The target was a bacterial DUF3253 domain-containing protein. Its binding site combined a short, charged strand, helices bearing hydrophobic and acidic side chains, and neighboring loops.

Target sequence: MRLMKQDNDEIEKEEDPVILYIMNAVERGASVHPRDIAIEIADDRAKENSPKDAWRKYLIAVKQQAKNLARQGRISILRRGVPIDPNKMKGLVKLSLPVEGAPTGRRENDDEEA

Starting binder, a 124-residue nanobody: EVQLVESGGGLVQPGGSLRLSCAASRFTFRVRDMYWVRQAPGKGLEWVSEISGISGTTKYPDSVKGRFTISRDNAKNTLYLQMNSLRPEDTAVYYCAAEVVVRRGGRLRYLLRRGQGTLVTVSS

Predicted complex (target, then binder):
């Protein structure tokens, strides 16, 4: 691991910004809609000329990284409060901190199908 | 705010062993990547060990690999560093560190926040 220069007793770590926003959102202790995360990203990056729907381009990235994080077990994807297989993520879902026993979609013995 | 308190430092002879502890609170410990870093007298911070929050994967630089073991107990919110075969060059203040997310310049950033440290002295 490379330590990056930081002020005082904090050291900055490089990470994909989308992952950072997802993890911050789920650590606030509640499940969160991917759309709300995309809006947060768009708001932070907004300029005076930014379109009102700028969040839509971030939503695709948020959903893709959410699948990756859930496959790694770092979050859970919930449908109506129930954890679902990240490879079968469809429709309206929320993201949360990992739920025990949640499917990750990892391929140990699966003949998987999307 | 993240709170980290290191303990277990002390004076030990070369070849000896020591186990450091870090009590963590005010964050979701079980999902957070955790680190040990150290600062020898007159030197900068050096990364010593890393443990992933979810996978439990550990990483070490060559300088300590095979001698130091990082571990965690998520039920007790405690991080450990087992140090074996200690050498005089291991003398340093040891800090545990956690990833934190802060908002700076209108954007979220990852930073490592460390505790106040515990002194390890390996006398030759």
């Amino acid at each position: 691991m490379r330590l990056m220069k930081q002020d005082n007793d904090e050291i900055e770590k490089e990470e994909d910004p989308v992952i950072l926003y997802i993890m911050n959102a789920v650590e606030r202790g509640a499940s969160v809609h991917p759309r709300d995360i995309a809006i947060e990203i768009a708001d932070d990056r907004a300029k005076e000329n930014s379109p009102k729907d700028a969040w839509r381009k971030y939503l695709i990235a948020v959903k893709q990284q959410a699948k990756n994080l859930a496959r790694q077990g770092r979050i859970s994807i919930l449908r109506r409060g129930v954890p679902i297989d990240p490879n079968k993520m469809k429709g309206l879902v929320k993201l949360s901190l990992p739920v025990e026993g949640a499917p990750t979609g990892r391929r140990e013995n699966d003949d998987e199908e999307a | 705010e993240v709170q980290l308190v290191e303990s277990g430092g002390g004076l030990v002879q070369p070849g000896g062993s020591l186990r450091l502890s870090c009590a963590a609170s005010r964050f979701t410990f079980r999902v957070r990547d955790m680190y040990w870093v150290r600062q020898a007298p007159g030197k900068g911070l050096e990364w010593v060990s890393e443990i992933s929050g979810i996978s439990g994967t550990t990483k070490y630089p060559d300088s300590v690999k095979g001698r130091f073991t990082i571990s965690r107990d998520n039920a007790k919110n405690t991080l450990y560093l087992q140090m074996n075969s200690l050498r005089p060059e291991d003398t340093a203040v040891y800090y545990c560190a956690a990833e934190v997310v802060v908002r700076r310049g209108g954007r979220l950033r990852y930073l490592l926040r460390r505790g106040q440290g515990t002194l390890v002295t390996v006398s030759s």

Residues are numbered sequentially along each chain, not by an antibody scheme. However plausible, the structures and binding effects described here were computed, not measured.

The first candidate, I54G, yielded a binder predicted to grip the target more firmly than the starting design. In CDR2, Ile54 had rested against target Gly73 and Arg74, which glycine only grazed. However, binder Ser55 gained a backbone hydrogen bond to target Gln72, while binder Val31 gained one to Arg74 and a contact with Met23. Removing the side chain probably let both binder loops settle closer. This variant became the running best.

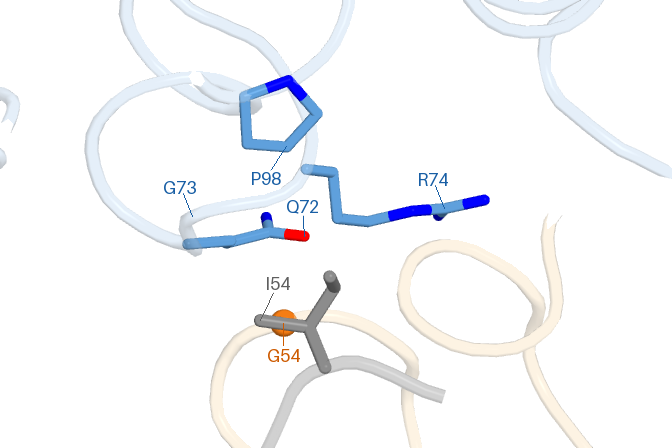
I54G, with the old side chain in gray, the new residue in orange, and target Gln72, Gly73, Arg74 and Pro98 in blue. Dashes in these pictures mark polar contacts in a single prediction; the text follows the consensus of the predictions, so the two can differ.

Once L108I was introduced, the nanobody became a far weaker binder in prediction. Leu108 in CDR3 had nestled against target Leu20, Tyr21 and Asn24, whereas the variant could not be placed reliably. Isoleucine branches closer to the backbone and may have fitted this helical surface poorly. Leucine was kept.

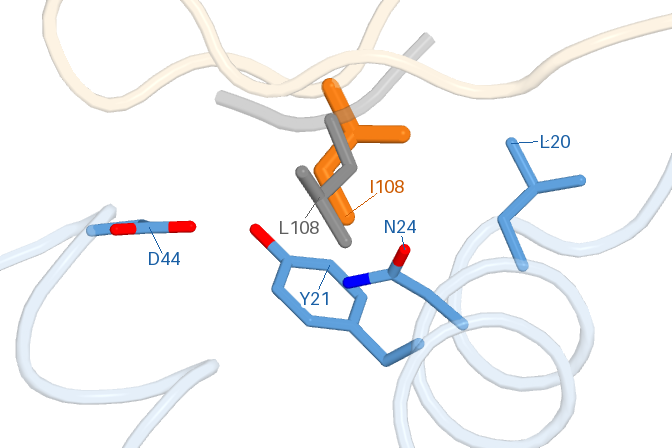
L108I beside target Leu20, Tyr21 and Asn24.

Carrying V31F, the binder was expected to bind less readily. Val31 in CDR1 had sat among target Met23, Arg74, Leu97 and Pro98. No dependable binding arrangement emerged with phenylalanine, whose ring was perhaps too large for that space, and valine stayed.

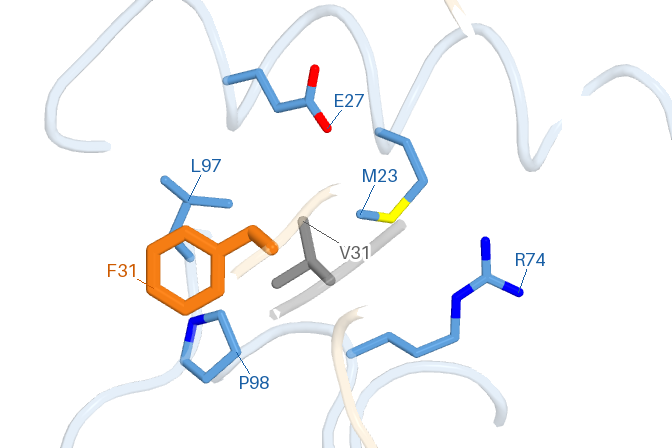
V31F among target Met23, Arg74, Leu97 and Pro98.

Against the target, the R30Y variant performed far worse in prediction than the running best and was dropped. Arg30 in CDR1 had hydrogen-bonded to the backbone of target Pro98. Tyrosine may have lacked the flexible reach to do so, although its position was uncertain.

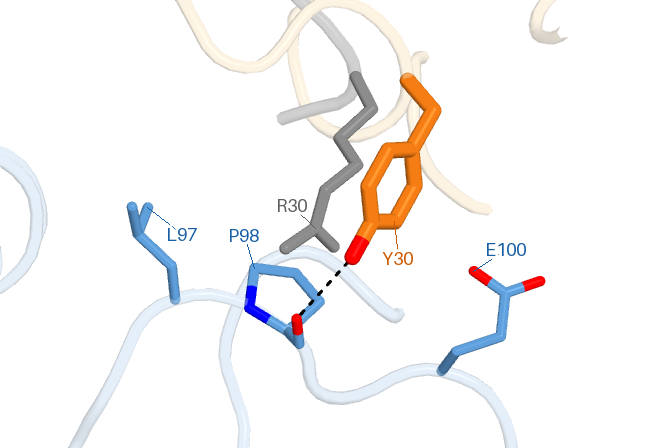
R30Y near target Leu97, Pro98 and Glu100.

When the binder underwent G53H+L108S, its complex was predicted to form far less readily. Gly53 in CDR2 had only brushed target Gln72 and Arg74, while Leu108 had covered the patch around target Leu20. The variant had no reliable placement. Added bulk in CDR2, lost hydrophobic surface in CDR3, or both could have been responsible, and neither substitution was kept.

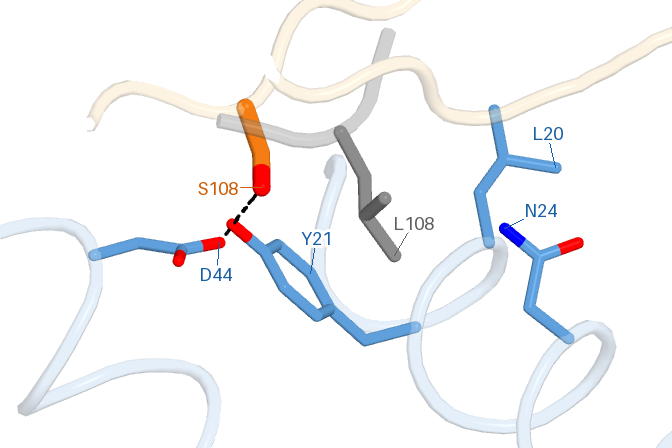
L108S beside target Leu20, Tyr21 and Asn24.

With T58M+R109Y, computed binding came out far weaker than for the running best. Thr58 in CDR2 had no lasting target contact, but Arg109 in CDR3 had formed a salt bridge with target Glu12. Losing that charge was a plausible cause, though the paired substitutions and an uncertain complex left the question open. Both were discarded.

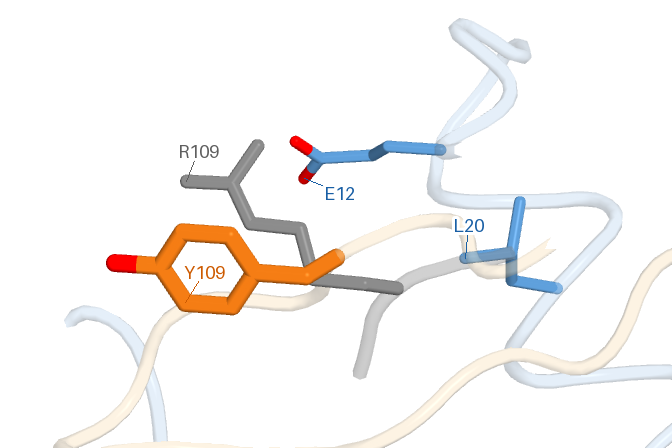
R109Y laid onto the earlier design's pose, near target Glu12 and Leu20.

Y110L yielded a binder predicted to grip far more firmly. In CDR3, Leu110 preserved the backbone hydrogen bond to target Lys13 and the contacts with Glu15 and Leu20. It also packed against Lys13, as binder Tyr35 now did. Salt bridges from binder Asp33 to target Lys13 and from binder Glu99 to target Arg74 disappeared, so a better fit of the smaller aliphatic side chain apparently outweighed them. Y110L joined I54G in the running best.

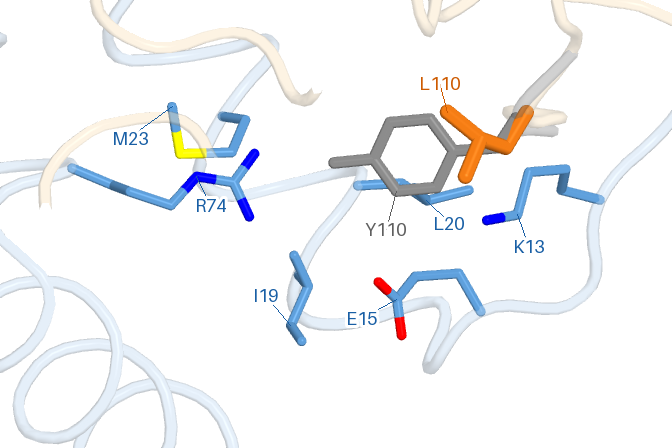
Y110L among target Lys13, Glu15 and Leu20.

Once R107I+L110Y was introduced, modelled binding became far weaker. In CDR3, Ile107 removed a positive charge from beside target Arg45 and touched Asp44 instead, while Tyr110 kept leucine's partners. Any relief of repulsion was probably outweighed by undoing the preceding substitution, but R107I was not tested alone. The pair was rejected.

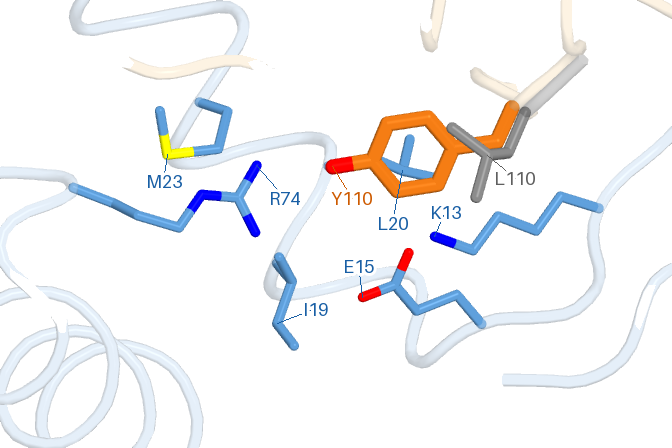
L110Y among target Lys13, Glu15 and Leu20.

Bearing L108W, the binder was expected to bind far less readily. Tryptophan still met target Leu20, Tyr21 and Asn24, although the backbone hydrogen bond to Tyr21 was lost. Taken with the isoleucine result, this suggested that the patch required leucine's shape as well as its hydrophobicity. Leu108 remained.

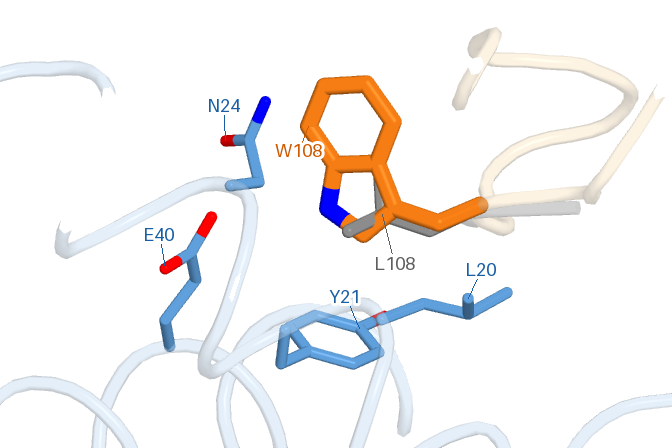
L108W beside target Leu20, Tyr21, Asn24 and Glu40.

The G54S variant performed worse in prediction than the running best. Serine merely skimmed target Gln72. Binder Val31 lost its contact with target Met23 and its hydrogen bond to Arg74, and binder Arg30 no longer lay against target Pro98. Even a small side chain here seemed to disturb neighboring CDR1, and glycine was retained.

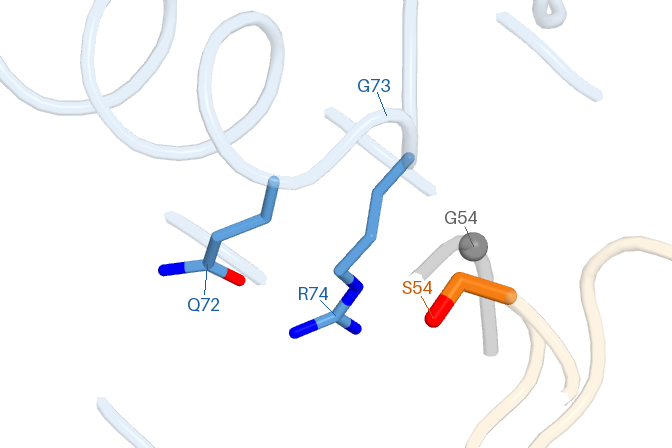
G54S near target Gln72, Gly73 and Arg74.

When the binder underwent S55T, its complex was predicted to form about as readily as before. Threonine preserved this CDR2 position's backbone hydrogen bond to target Gln72 and added packing there, without evident benefit. A bond between backbones could presumably accommodate either side chain. Serine stayed.

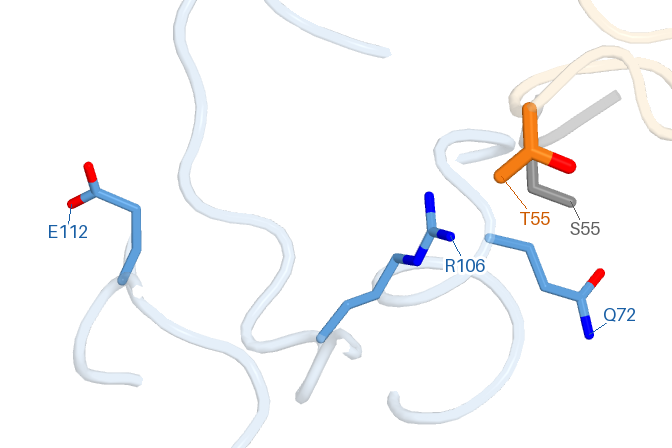
S55T near target Gln72, Arg106 and Glu112.

With D33Y+G106R, computed binding came out stronger. In CDR1, Asp33 had scarcely reached target Arg74, whereas Tyr33 lay against it. In CDR3, Gly106 had only grazed target Tyr21 and Asp44, whereas Arg106 packed against Asp44 and hydrogen-bonded to the backbones of Asp44 and Ala46. Binder Leu108 lost its hydrogen bond to target Tyr21, which was thus apparently dispensable. Aromatic rings pair well with arginine, and arginine readily donates hydrogen bonds to carbonyls, so either substitution could have helped. Both entered the running best.

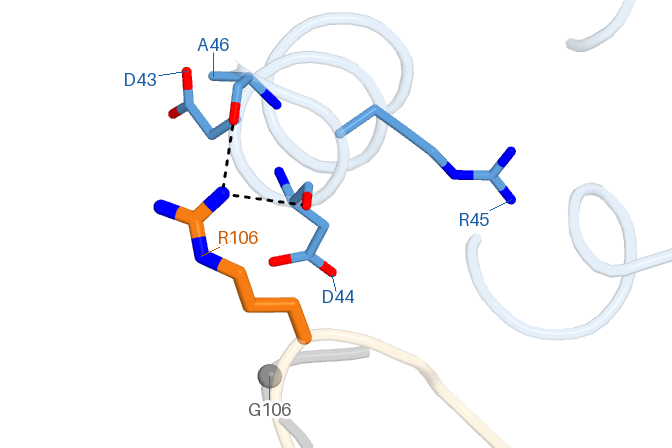
G106R beside target Asp43, Asp44, Arg45 and Ala46.

E50W+L108Y yielded a binder predicted to grip far less firmly. In CDR2, Trp50 reached target Met1 where glutamate had no steady partner, and in CDR3, Tyr108 added hydrogen bonds to target Asn24 and Glu40. Yet the binder shifted, separating its Thr28 from target Leu97 and its Val31 from Met23 and Glu27. The larger side chains may have gained local contacts at the expense of CDR1. Neither was kept.

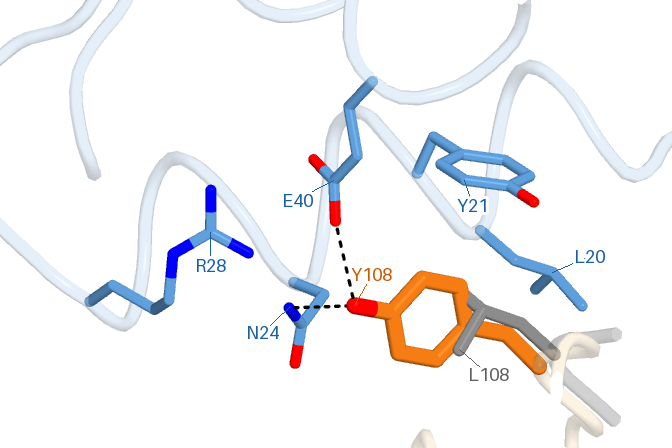
L108Y beside target Leu20, Tyr21, Asn24 and Glu40.

Once G54S+L110Y was introduced, the nanobody became a far weaker binder in prediction. Ser54 lost glycine's light contacts, while Tyr110 moved its backbone hydrogen bond from target Lys13 to Ile11 and also bonded to Glu15. Binder Val31 and Ser55 lost their hydrogen bonds to target Arg74 and Gln72. Both incoming residues had already compared poorly, so both probably contributed, and the pair was set aside.

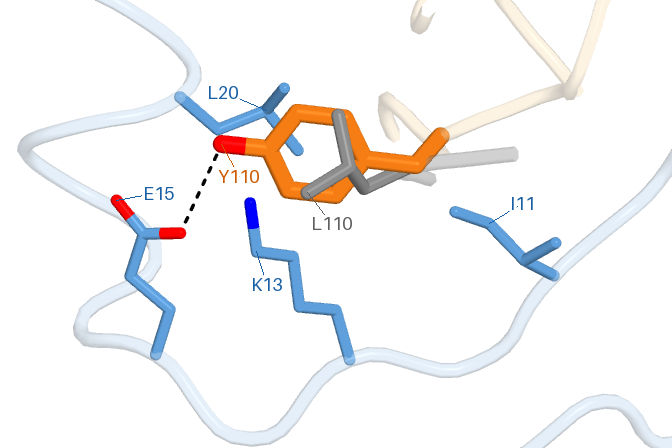
L110Y among target Ile11, Lys13, Glu15 and Leu20.

Carrying L110Y alone, the binder was expected to bind far less readily. Tyrosine still touched target Lys13, Glu15 and Leu20 but lost the backbone bond to Lys13, and binder Arg109 stopped packing against target Glu12. Since tyrosine had also fared poorly with that bond intact, side-chain fit seemed the likelier explanation. Leu110 stayed.

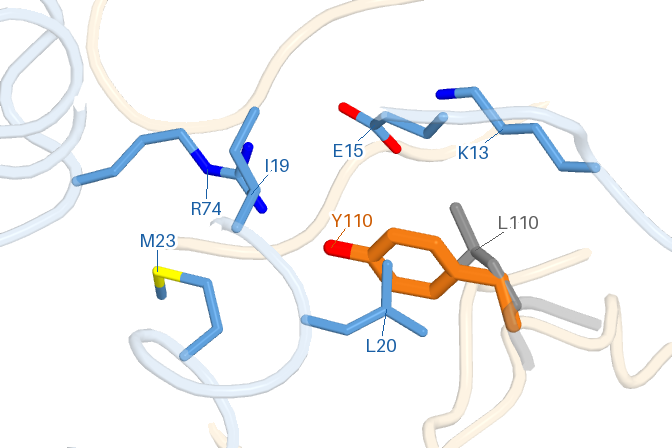
L110Y near target Lys13, Glu15, Leu20 and Arg74.

Against the target, the R106K variant performed on par with the running best in prediction. Lysine kept the contact with target Asp44 but not the hydrogen bonds to the Asp44 and Ala46 backbones, suggesting that those bonds contributed little. Arginine was retained.

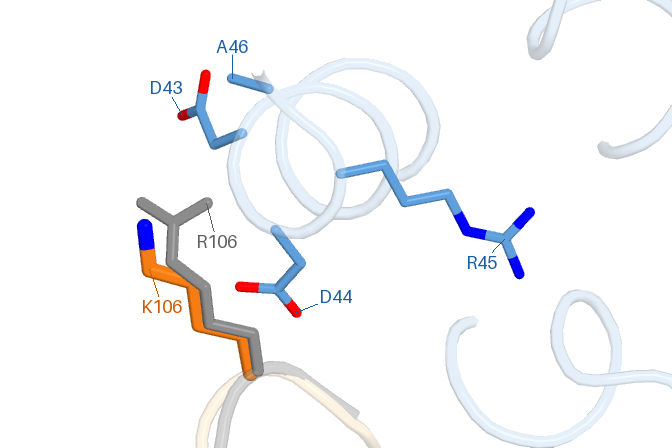
R106K beside target Asp43, Asp44, Arg45 and Ala46.

The best design overall carried D33Y+I54G+G106R+Y110L. It had a confidently modelled interface and was predicted to bind far better than the starting nanobody.

Final sequence: EVQLVESGGGLVQPGGSLRLSCAASRFTFRVRYMYWVRQAPGKGLEWVSEISGGSGTTKYPDSVKGRFTISRDNAKNTLYLQMNSLRPEDTAVYYCAAEVVVRRGRRLRLLLRRGQGTLVTVSS

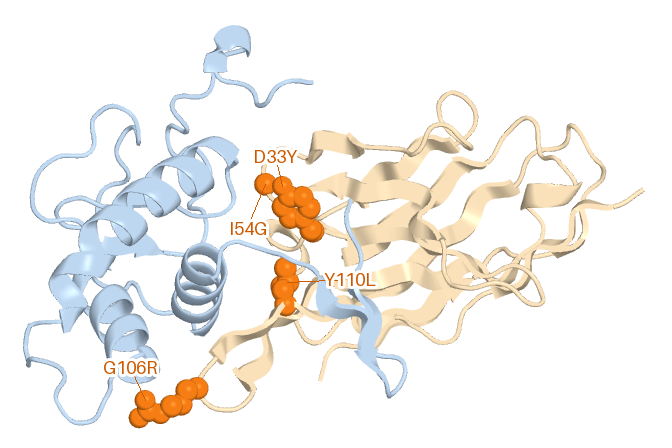
The final complex, with the target in pale blue, the binder in pale orange, and side chains differing from the start as orange spheres.

Taken together, the predictions favored a binder whose CDR3 paired with the target's strand, through backbone hydrogen bonds from Leu110 and Leu112 to target Lys13 and Ile11, and set leucines at 108 and 110 around target Leu20. Basic binder residues met the surrounding acids: Arg32 at Glu27, Arg103 at Glu40 and Asp44, and Arg109 at Glu12. Toward the target's loops, the predictions favored arginine at binder position 30, compact valine at 31 and glycine at 54. Tyr33 and Arg106 were favored as a pair, with lysine about as good at 106 and threonine tolerated at 55. The choices to avoid were aromatic rings at 30, 31, 108 and 110, isoleucine at 108, and a side chain at 54.